Interviewer: The target is an HD domain-containing protein from Lachnospiraceae: MGQVTYKEIKNLEEVNEYIRQGNEMLGALGFTDHSTEHALIVATKAGKILQKLNYGKRDIELAKIAGYLHDLGNCINSTDYAHLGALLAKDILKECGMNYTEIALVMNAIGSHDEKTGCAVNPISAALILADKTDVQTCGGSAWNAV

The starting antibody Fv, numbered sequentially along each chain (H: heavy, L: light), is: VH: QVQLQQSDAELVKPGASVKISCKASGYTYTRYFMHWVKQKPEQGLEWIGYIVMYDGSTKYNEKFKGKATLTADKSSSTAYMQLNSLTSEDSAVYFCKMGATGYWGQGTTLTVSS VL: DIVMTQSQKFMSTSLGNRVSVTCKASQNVLEWLAWFQQKPGQSPKTLIYSGTDRFSGVPDRFTGSGSGTDFTLTINNVQSEDLAEYFCQQHNNYPLTFGGGTKLEIK

All structures and binding effects here are a prediction model's estimates, not measurements.

Is H:p.Thr30Lys + L:p.His91Tyr predicted to strengthen or weaken binding?

Designer: It is predicted to strengthen it, so this becomes the incumbent. L:His91 only grazes target Asn11 and Arg20, whereas the longer tyrosine hydrogen-bonds to Asn11. H:Lys30 trades threonine's hydrogen bonds to target Glu95 for packing, bringing a positive charge near that acid. Either mutation could be responsible.

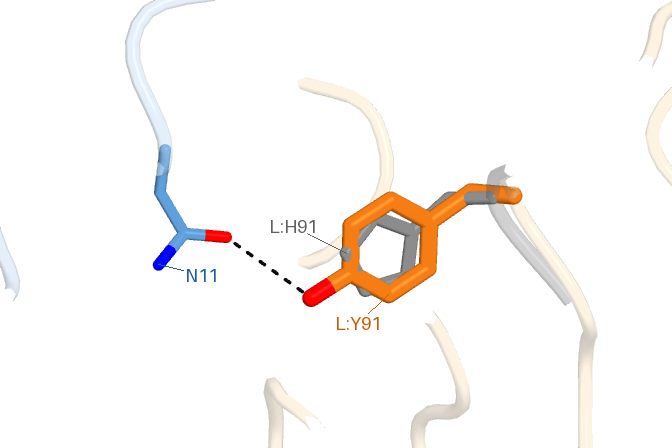
L:p.His91Tyr beside target Asn11, with the old side chain gray, the new one orange and the target blue. Throughout, dashed lines are the polar contacts of just the one model drawn; a bond that most other predictions lack is treated as absent in the text.

Interviewer: Good or bad for binding: H:p.Tyr29Asn + L:p.Tyr49Gln?

Designer: Bad, in the prediction. H:Tyr29 lies against target Leu12, Glu95 and Cys96 and hydrogen-bonds to Glu14; the smaller asparagine keeps only Glu95. L:Gln49 still meets target Asn11, though L:Ser50 switches its hydrogen bond from there to target Lys10. Losing the heavy-chain ring seems the likelier cost.

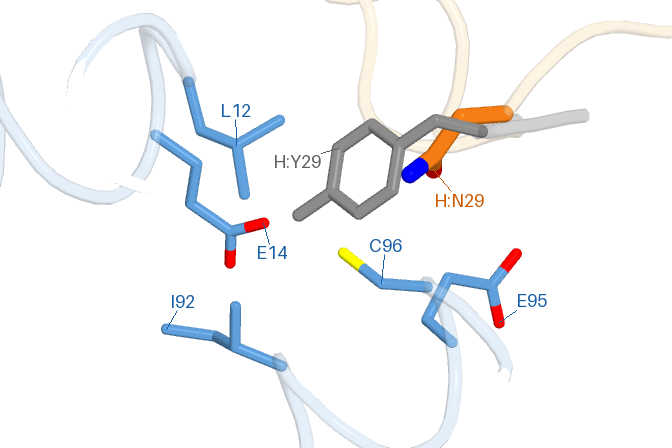
H:p.Tyr29Asn with target Leu12, Glu14, Glu95 and Cys96.

Interviewer: Could H:p.Arg31Tyr + L:p.Asp53Thr boost affinity?

Designer: No, predicted binding falls sharply. In the incumbent, H:Arg31 forms salt bridges with target Glu14 and Asp91, and L:Asp53 with target Lys7 and Lys10. Neutral replacements cannot supply those charge pairs, which plausibly explains the fall, but the variant cannot be placed reliably.

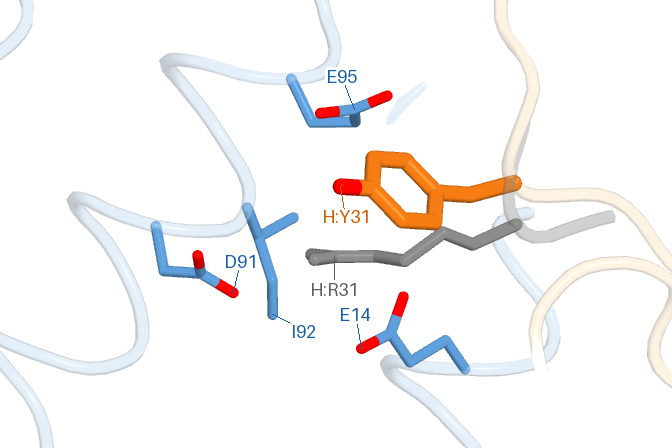
H:p.Arg31Tyr laid onto the earlier design's pose, with target Glu14, Asp91 and Glu95.

Interviewer: Is binding preserved with H:p.Lys30Arg + H:p.Phe33Tyr?

Designer: Yes, it is essentially preserved in the model, and the incumbent stays. H:Arg30 adds a salt bridge and a backbone hydrogen bond to target Glu95. H:Tyr33 keeps phenylalanine's contact with target Glu13 but loses Glu14. The changes may cancel, or each may matter little.

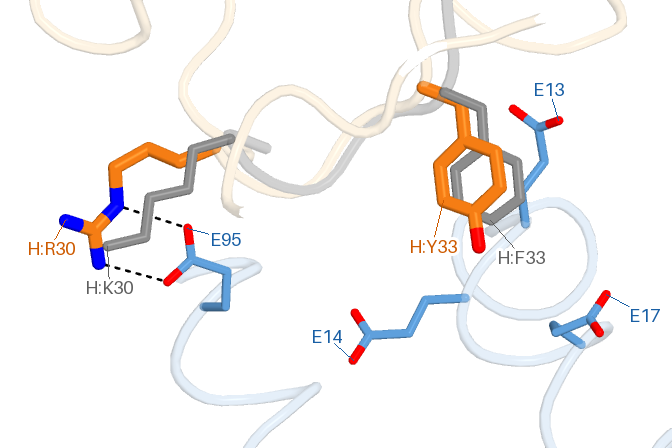
H:p.Lys30Arg + H:p.Phe33Tyr with target Glu13, Glu14, Glu17 and Glu95.

Interviewer: Should H:p.Ala100Leu + L:p.Glu31Asp strengthen or weaken binding?

Designer: It is predicted to weaken it greatly. The H:Ala100 backbone hydrogen-bonds to target Glu13, while L:Glu31 pairs with target Lys10 and rests on Leu40. Leucine may crowd its site, or the shorter aspartate may not reach the lysine. With no dependable structure for the variant, both ideas are conjecture.

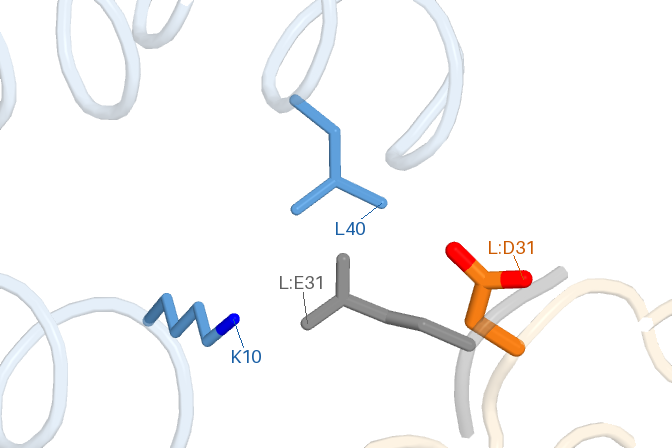
L:p.Glu31Asp with target Lys10 and Leu40.

Interviewer: Is H:p.Tyr32Phe + H:p.Gly99Lys good or bad for binding?

Designer: Good, by the prediction, and both mutations carry forward. Neither ring at H:32 touches the target consistently, and H:Lys99 only brushes target Glu13, as glycine does. The contacts don't explain this gain.

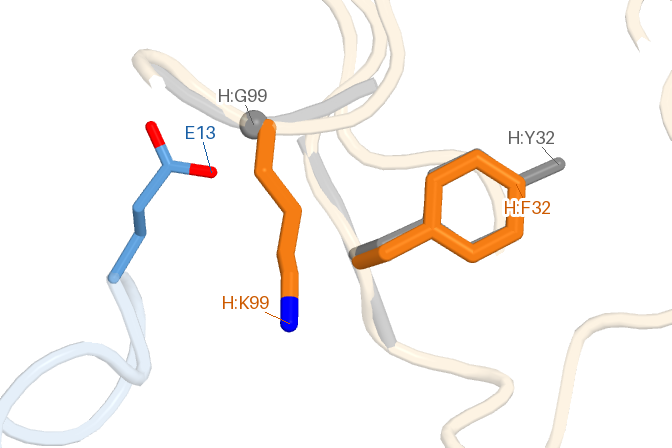
H:p.Tyr32Phe + H:p.Gly99Lys with target Glu13.

Interviewer: Could H:p.Lys99Gly + L:p.Tyr91His tighten binding?

Designer: No, restoring these two starting residues is expected to reduce it. H:99 stays at the fringe of target Glu13. L:His91 makes a backbone hydrogen bond to target Arg20 but lacks tyrosine's bond to Asn11. L:Ser50 also loses its bond to that asparagine, while H:Thr101 gains one. This rearrangement may be costly, though the two reversions cannot be separated.

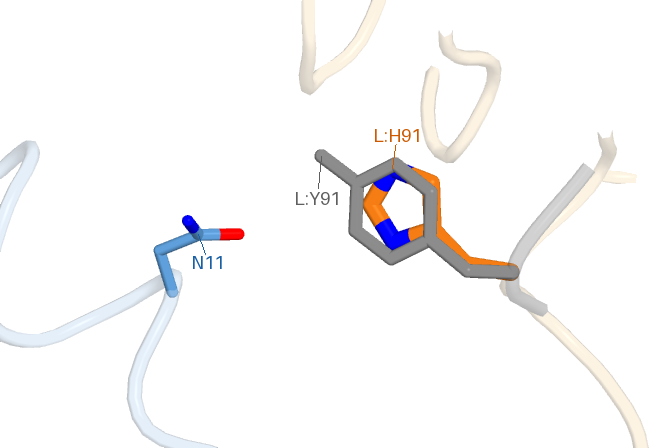
L:p.Tyr91His with target Asn11.

Interviewer: Does binding hold with H:p.Thr101Asn + L:p.Leu30Ile?

Designer: Predicted binding holds and improves, making this the incumbent. H:Thr101 has no steady partner, whereas asparagine's amide hydrogen-bonds to target Asn11, and H:Lys99 now settles against target Glu13. L:Ile30 contacts target Glu37 just as leucine does. The new hydrogen bond is a plausible cause, although isoleucine may contribute.

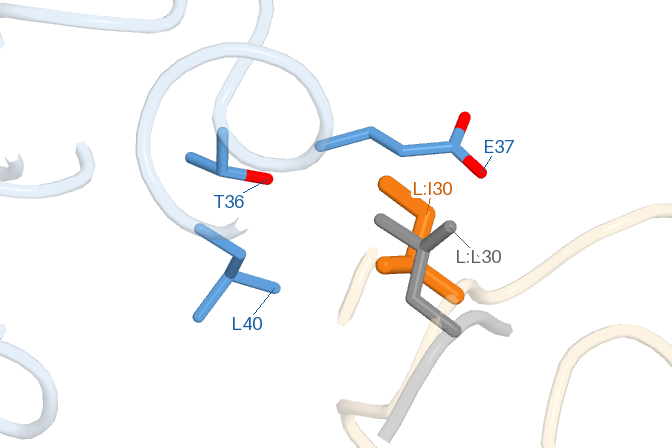
L:p.Leu30Ile with target Thr36, Glu37 and Leu40.

Interviewer: Is stronger or weaker binding expected from H:p.Phe33Ile + L:p.Asn92Thr?

Designer: Much weaker binding is expected. H:Phe33 spans target Glu13 and Glu14; isoleucine reaches only Glu13. L:Thr92 retains the backbone bond to target Arg20. L:Asp53 loses its bridge to target Lys10, while L:Tyr91 and L:Tyr94 gain hydrogen bonds to target Arg20 and Glu17, respectively. Since the earlier H:Tyr33 variant also loses Glu14 yet stays level, the flat ring may matter more than that contact.

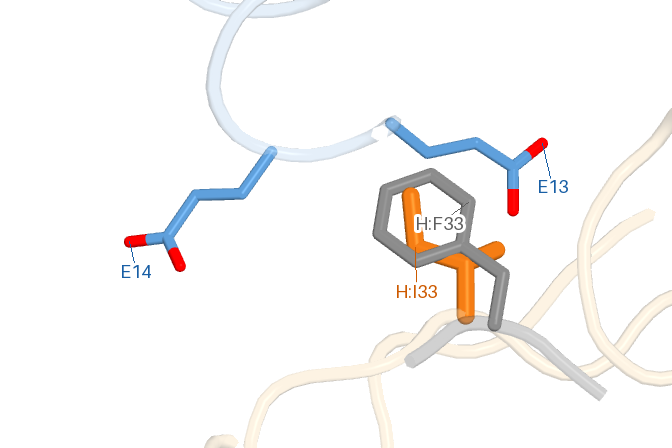
H:p.Phe33Ile with target Glu13 and Glu14.

Interviewer: Good or bad: H:p.Tyr29Lys + H:p.Ala100Tyr?

Designer: Bad for modelled binding. H:Lys29 gives up tyrosine's packing and hydrogen bond, merely skimming target Glu8, Glu95 and Cys96. H:Tyr100 replaces the backbone bond to target Glu13 with packing, and hydrogen-bonds to target Asn16. H:Lys30, H:Arg31 and L:Asp53 also lose contacts, suggesting a wider disturbance.

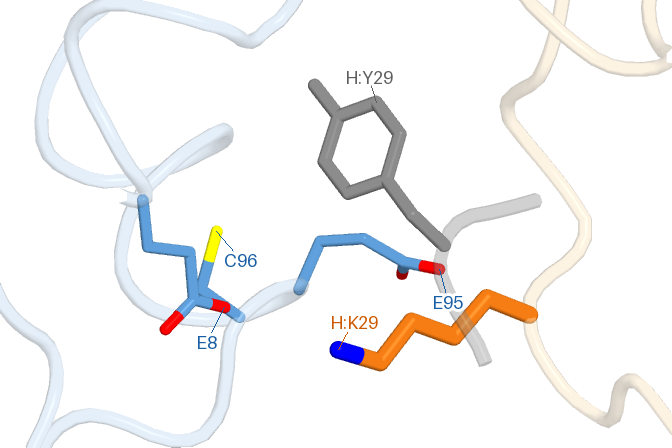
H:p.Tyr29Lys, the old binder laid onto the new pose, with target Glu8, Glu95 and Cys96.

Interviewer: Could H:p.Phe33Tyr + H:p.Lys99Asp raise affinity?

Designer: No, computed binding stays about level, so the incumbent remains. H:Tyr33 covers target Glu13 and Glu14 as phenylalanine does. H:Asp99 puts a negative charge near target Glu13 in place of lysine's packing, while L:Tyr94 gains a hydrogen bond to that glutamate, perhaps offsetting the repulsion. A positive charge at H:99 appears dispensable.

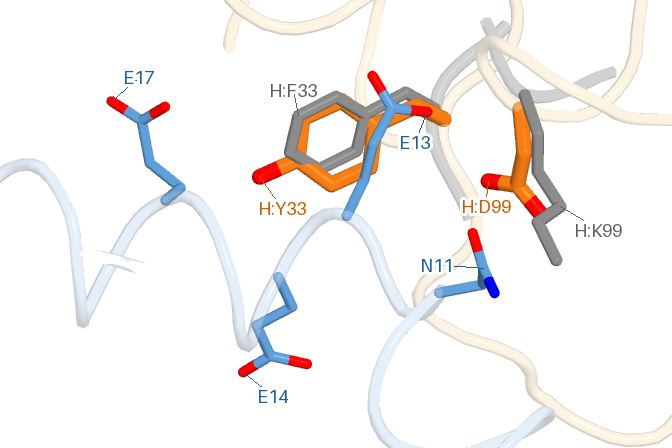
H:p.Phe33Tyr + H:p.Lys99Asp with target Asn11, Glu13, Glu14 and Glu17.

Interviewer: Is binding preserved in the L:p.Asp53Asn + L:p.Asn92Ala variant?

Designer: No, it is predicted to drop. L:Asn53 still leans on target Lys7, but the neutral amide loses the salt bridges to Lys7 and Lys10. L:Ala92 keeps the bond to target Arg20, which uses only backbone. The missing charge is the likelier cause, although H:Arg31 also stops packing against target Glu14.

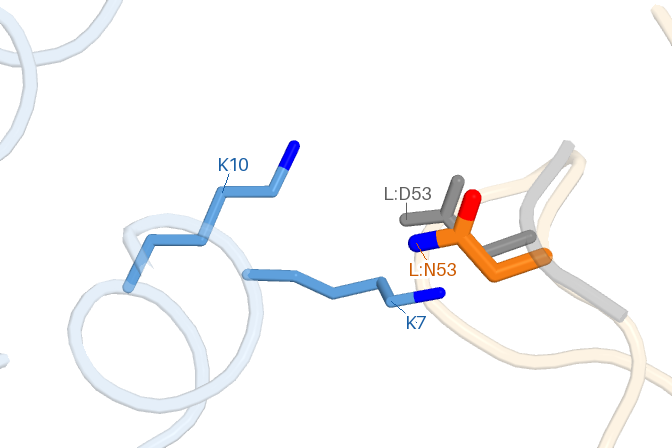
L:p.Asp53Asn with target Lys7 and Lys10.

Interviewer: Does H:p.Lys30Thr + L:p.Asp53Asn strengthen or weaken binding?

Designer: It weakens predicted binding. H:Thr30 keeps the backbone bond to target Glu95 and swaps packing for a side-chain hydrogen bond. The L:53 salt bridges vanish again, as does H:Arg31's packing against target Glu14. Two rounds with the same loss implicate aspartate's charge, though neither isolates it.

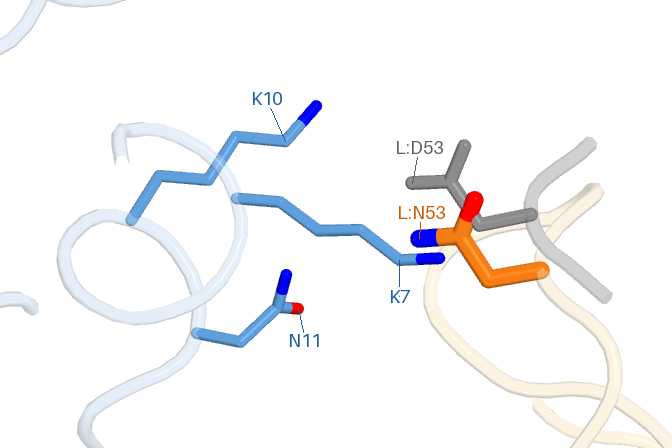
L:p.Asp53Asn with target Lys7, Lys10 and Asn11.

Interviewer: Good or bad for binding: H:p.Tyr29Leu + H:p.Lys99His?

Designer: Very bad, the model suggests. H:Leu29 keeps target Glu95 but loses Leu12, Cys96 and the hydrogen bond to Glu14. H:His99 scarcely reaches target Glu13, where lysine packs, and H:Lys30 and H:Arg31 lose packing too. Hydrophobicity alone seems a poor substitute for tyrosine's ring and hydroxyl, though histidine may share the blame.

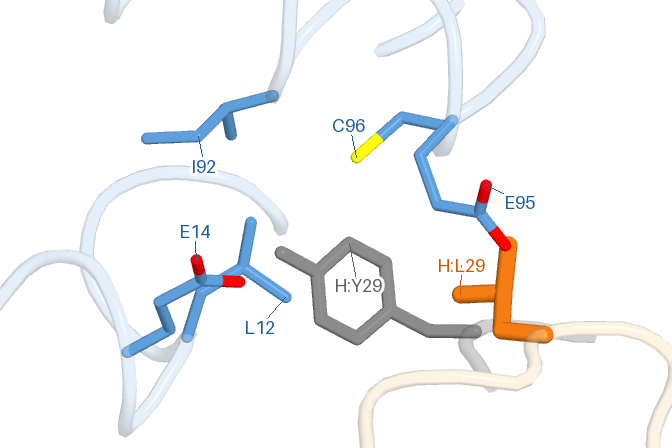
H:p.Tyr29Leu with target Leu12, Glu14, Glu95 and Cys96.

Interviewer: Could H:p.Phe33Lys + L:p.Trp32Leu boost binding?

Designer: No, it is expected to reduce it severely, and the variant's placement is uncertain. L:Trp32 spreads across target Lys10, Thr36, Leu40 and Tyr68 and hydrogen-bonds to Thr36; leucine offers less surface and no side-chain donor. H:Lys33 might complement target Glu13 and Glu14 in charge, but removes the ring covering them. Either aromatic loss could be responsible.

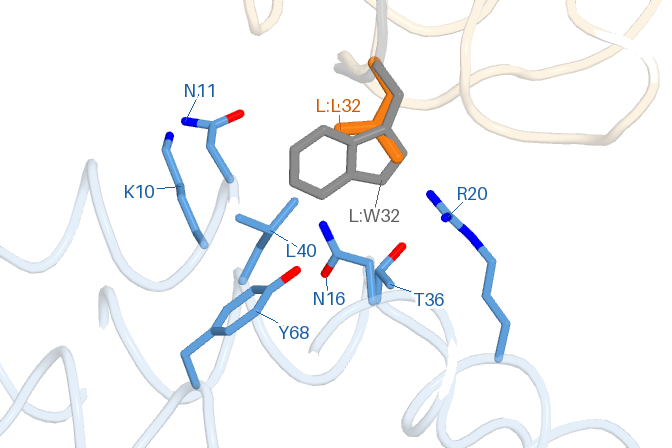
L:p.Trp32Leu laid onto the earlier design's pose, with target Lys10, Thr36, Leu40 and Tyr68.

Interviewer: Which design is best overall?

Designer: The incumbent from round eight: VH: QVQLQQSDAELVKPGASVKISCKASGYTYKRFFMHWVKQKPEQGLEWIGYIVMYDGSTKYNEKFKGKATLTADKSSSTAYMQLNSLTSEDSAVYFCKMKANGYWGQGTTLTVSS VL: DIVMTQSQKFMSTSLGNRVSVTCKASQNVIEWLAWFQQKPGQSPKTLIYSGTDRFSGVPDRFTGSGSGTDFTLTINNVQSEDLAEYFCQQYNNYPLTFGGGTKLEIK

It carries H:p.Thr30Lys + H:p.Tyr32Phe + H:p.Gly99Lys + H:p.Thr101Asn + L:p.Leu30Ile + L:p.His91Tyr. It is predicted to bind far better than the start, with a confidently modelled interface.

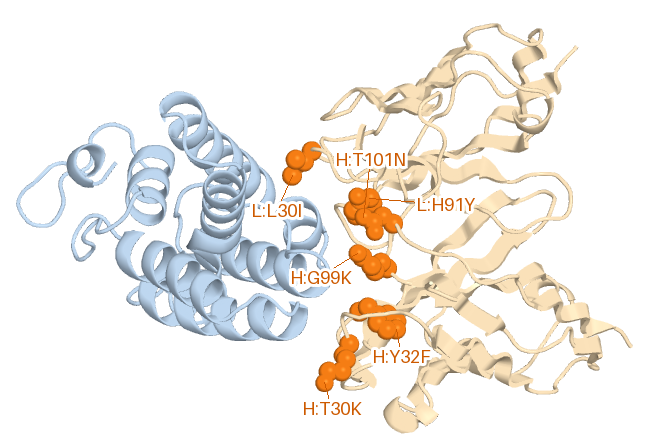
The final complex, target pale blue and binder pale orange, with side chains that differ from the start as orange spheres.

Interviewer: What does this target want from a binder?

Designer: The predictions favor matched charges: H:Arg31 against target Glu14 and Asp91, L:Glu31 against target Lys10, and L:Asp53 against target Lys7 and Lys10. They favor broad aromatics, with tyrosine at H:29, phenylalanine or tyrosine at H:33, and tryptophan at L:32. The better designs also offer target Asn11 hydrogen-bond partners, L:Tyr91 and H:Asn101, and put a long basic residue at H:30 beside target Glu95.

Because the mutations come in pairs, each preference is an inference. Still, the predictions argue against removing those rings, neutralizing the salt bridges, shortening L:Glu31 or putting bulk at H:Ala100.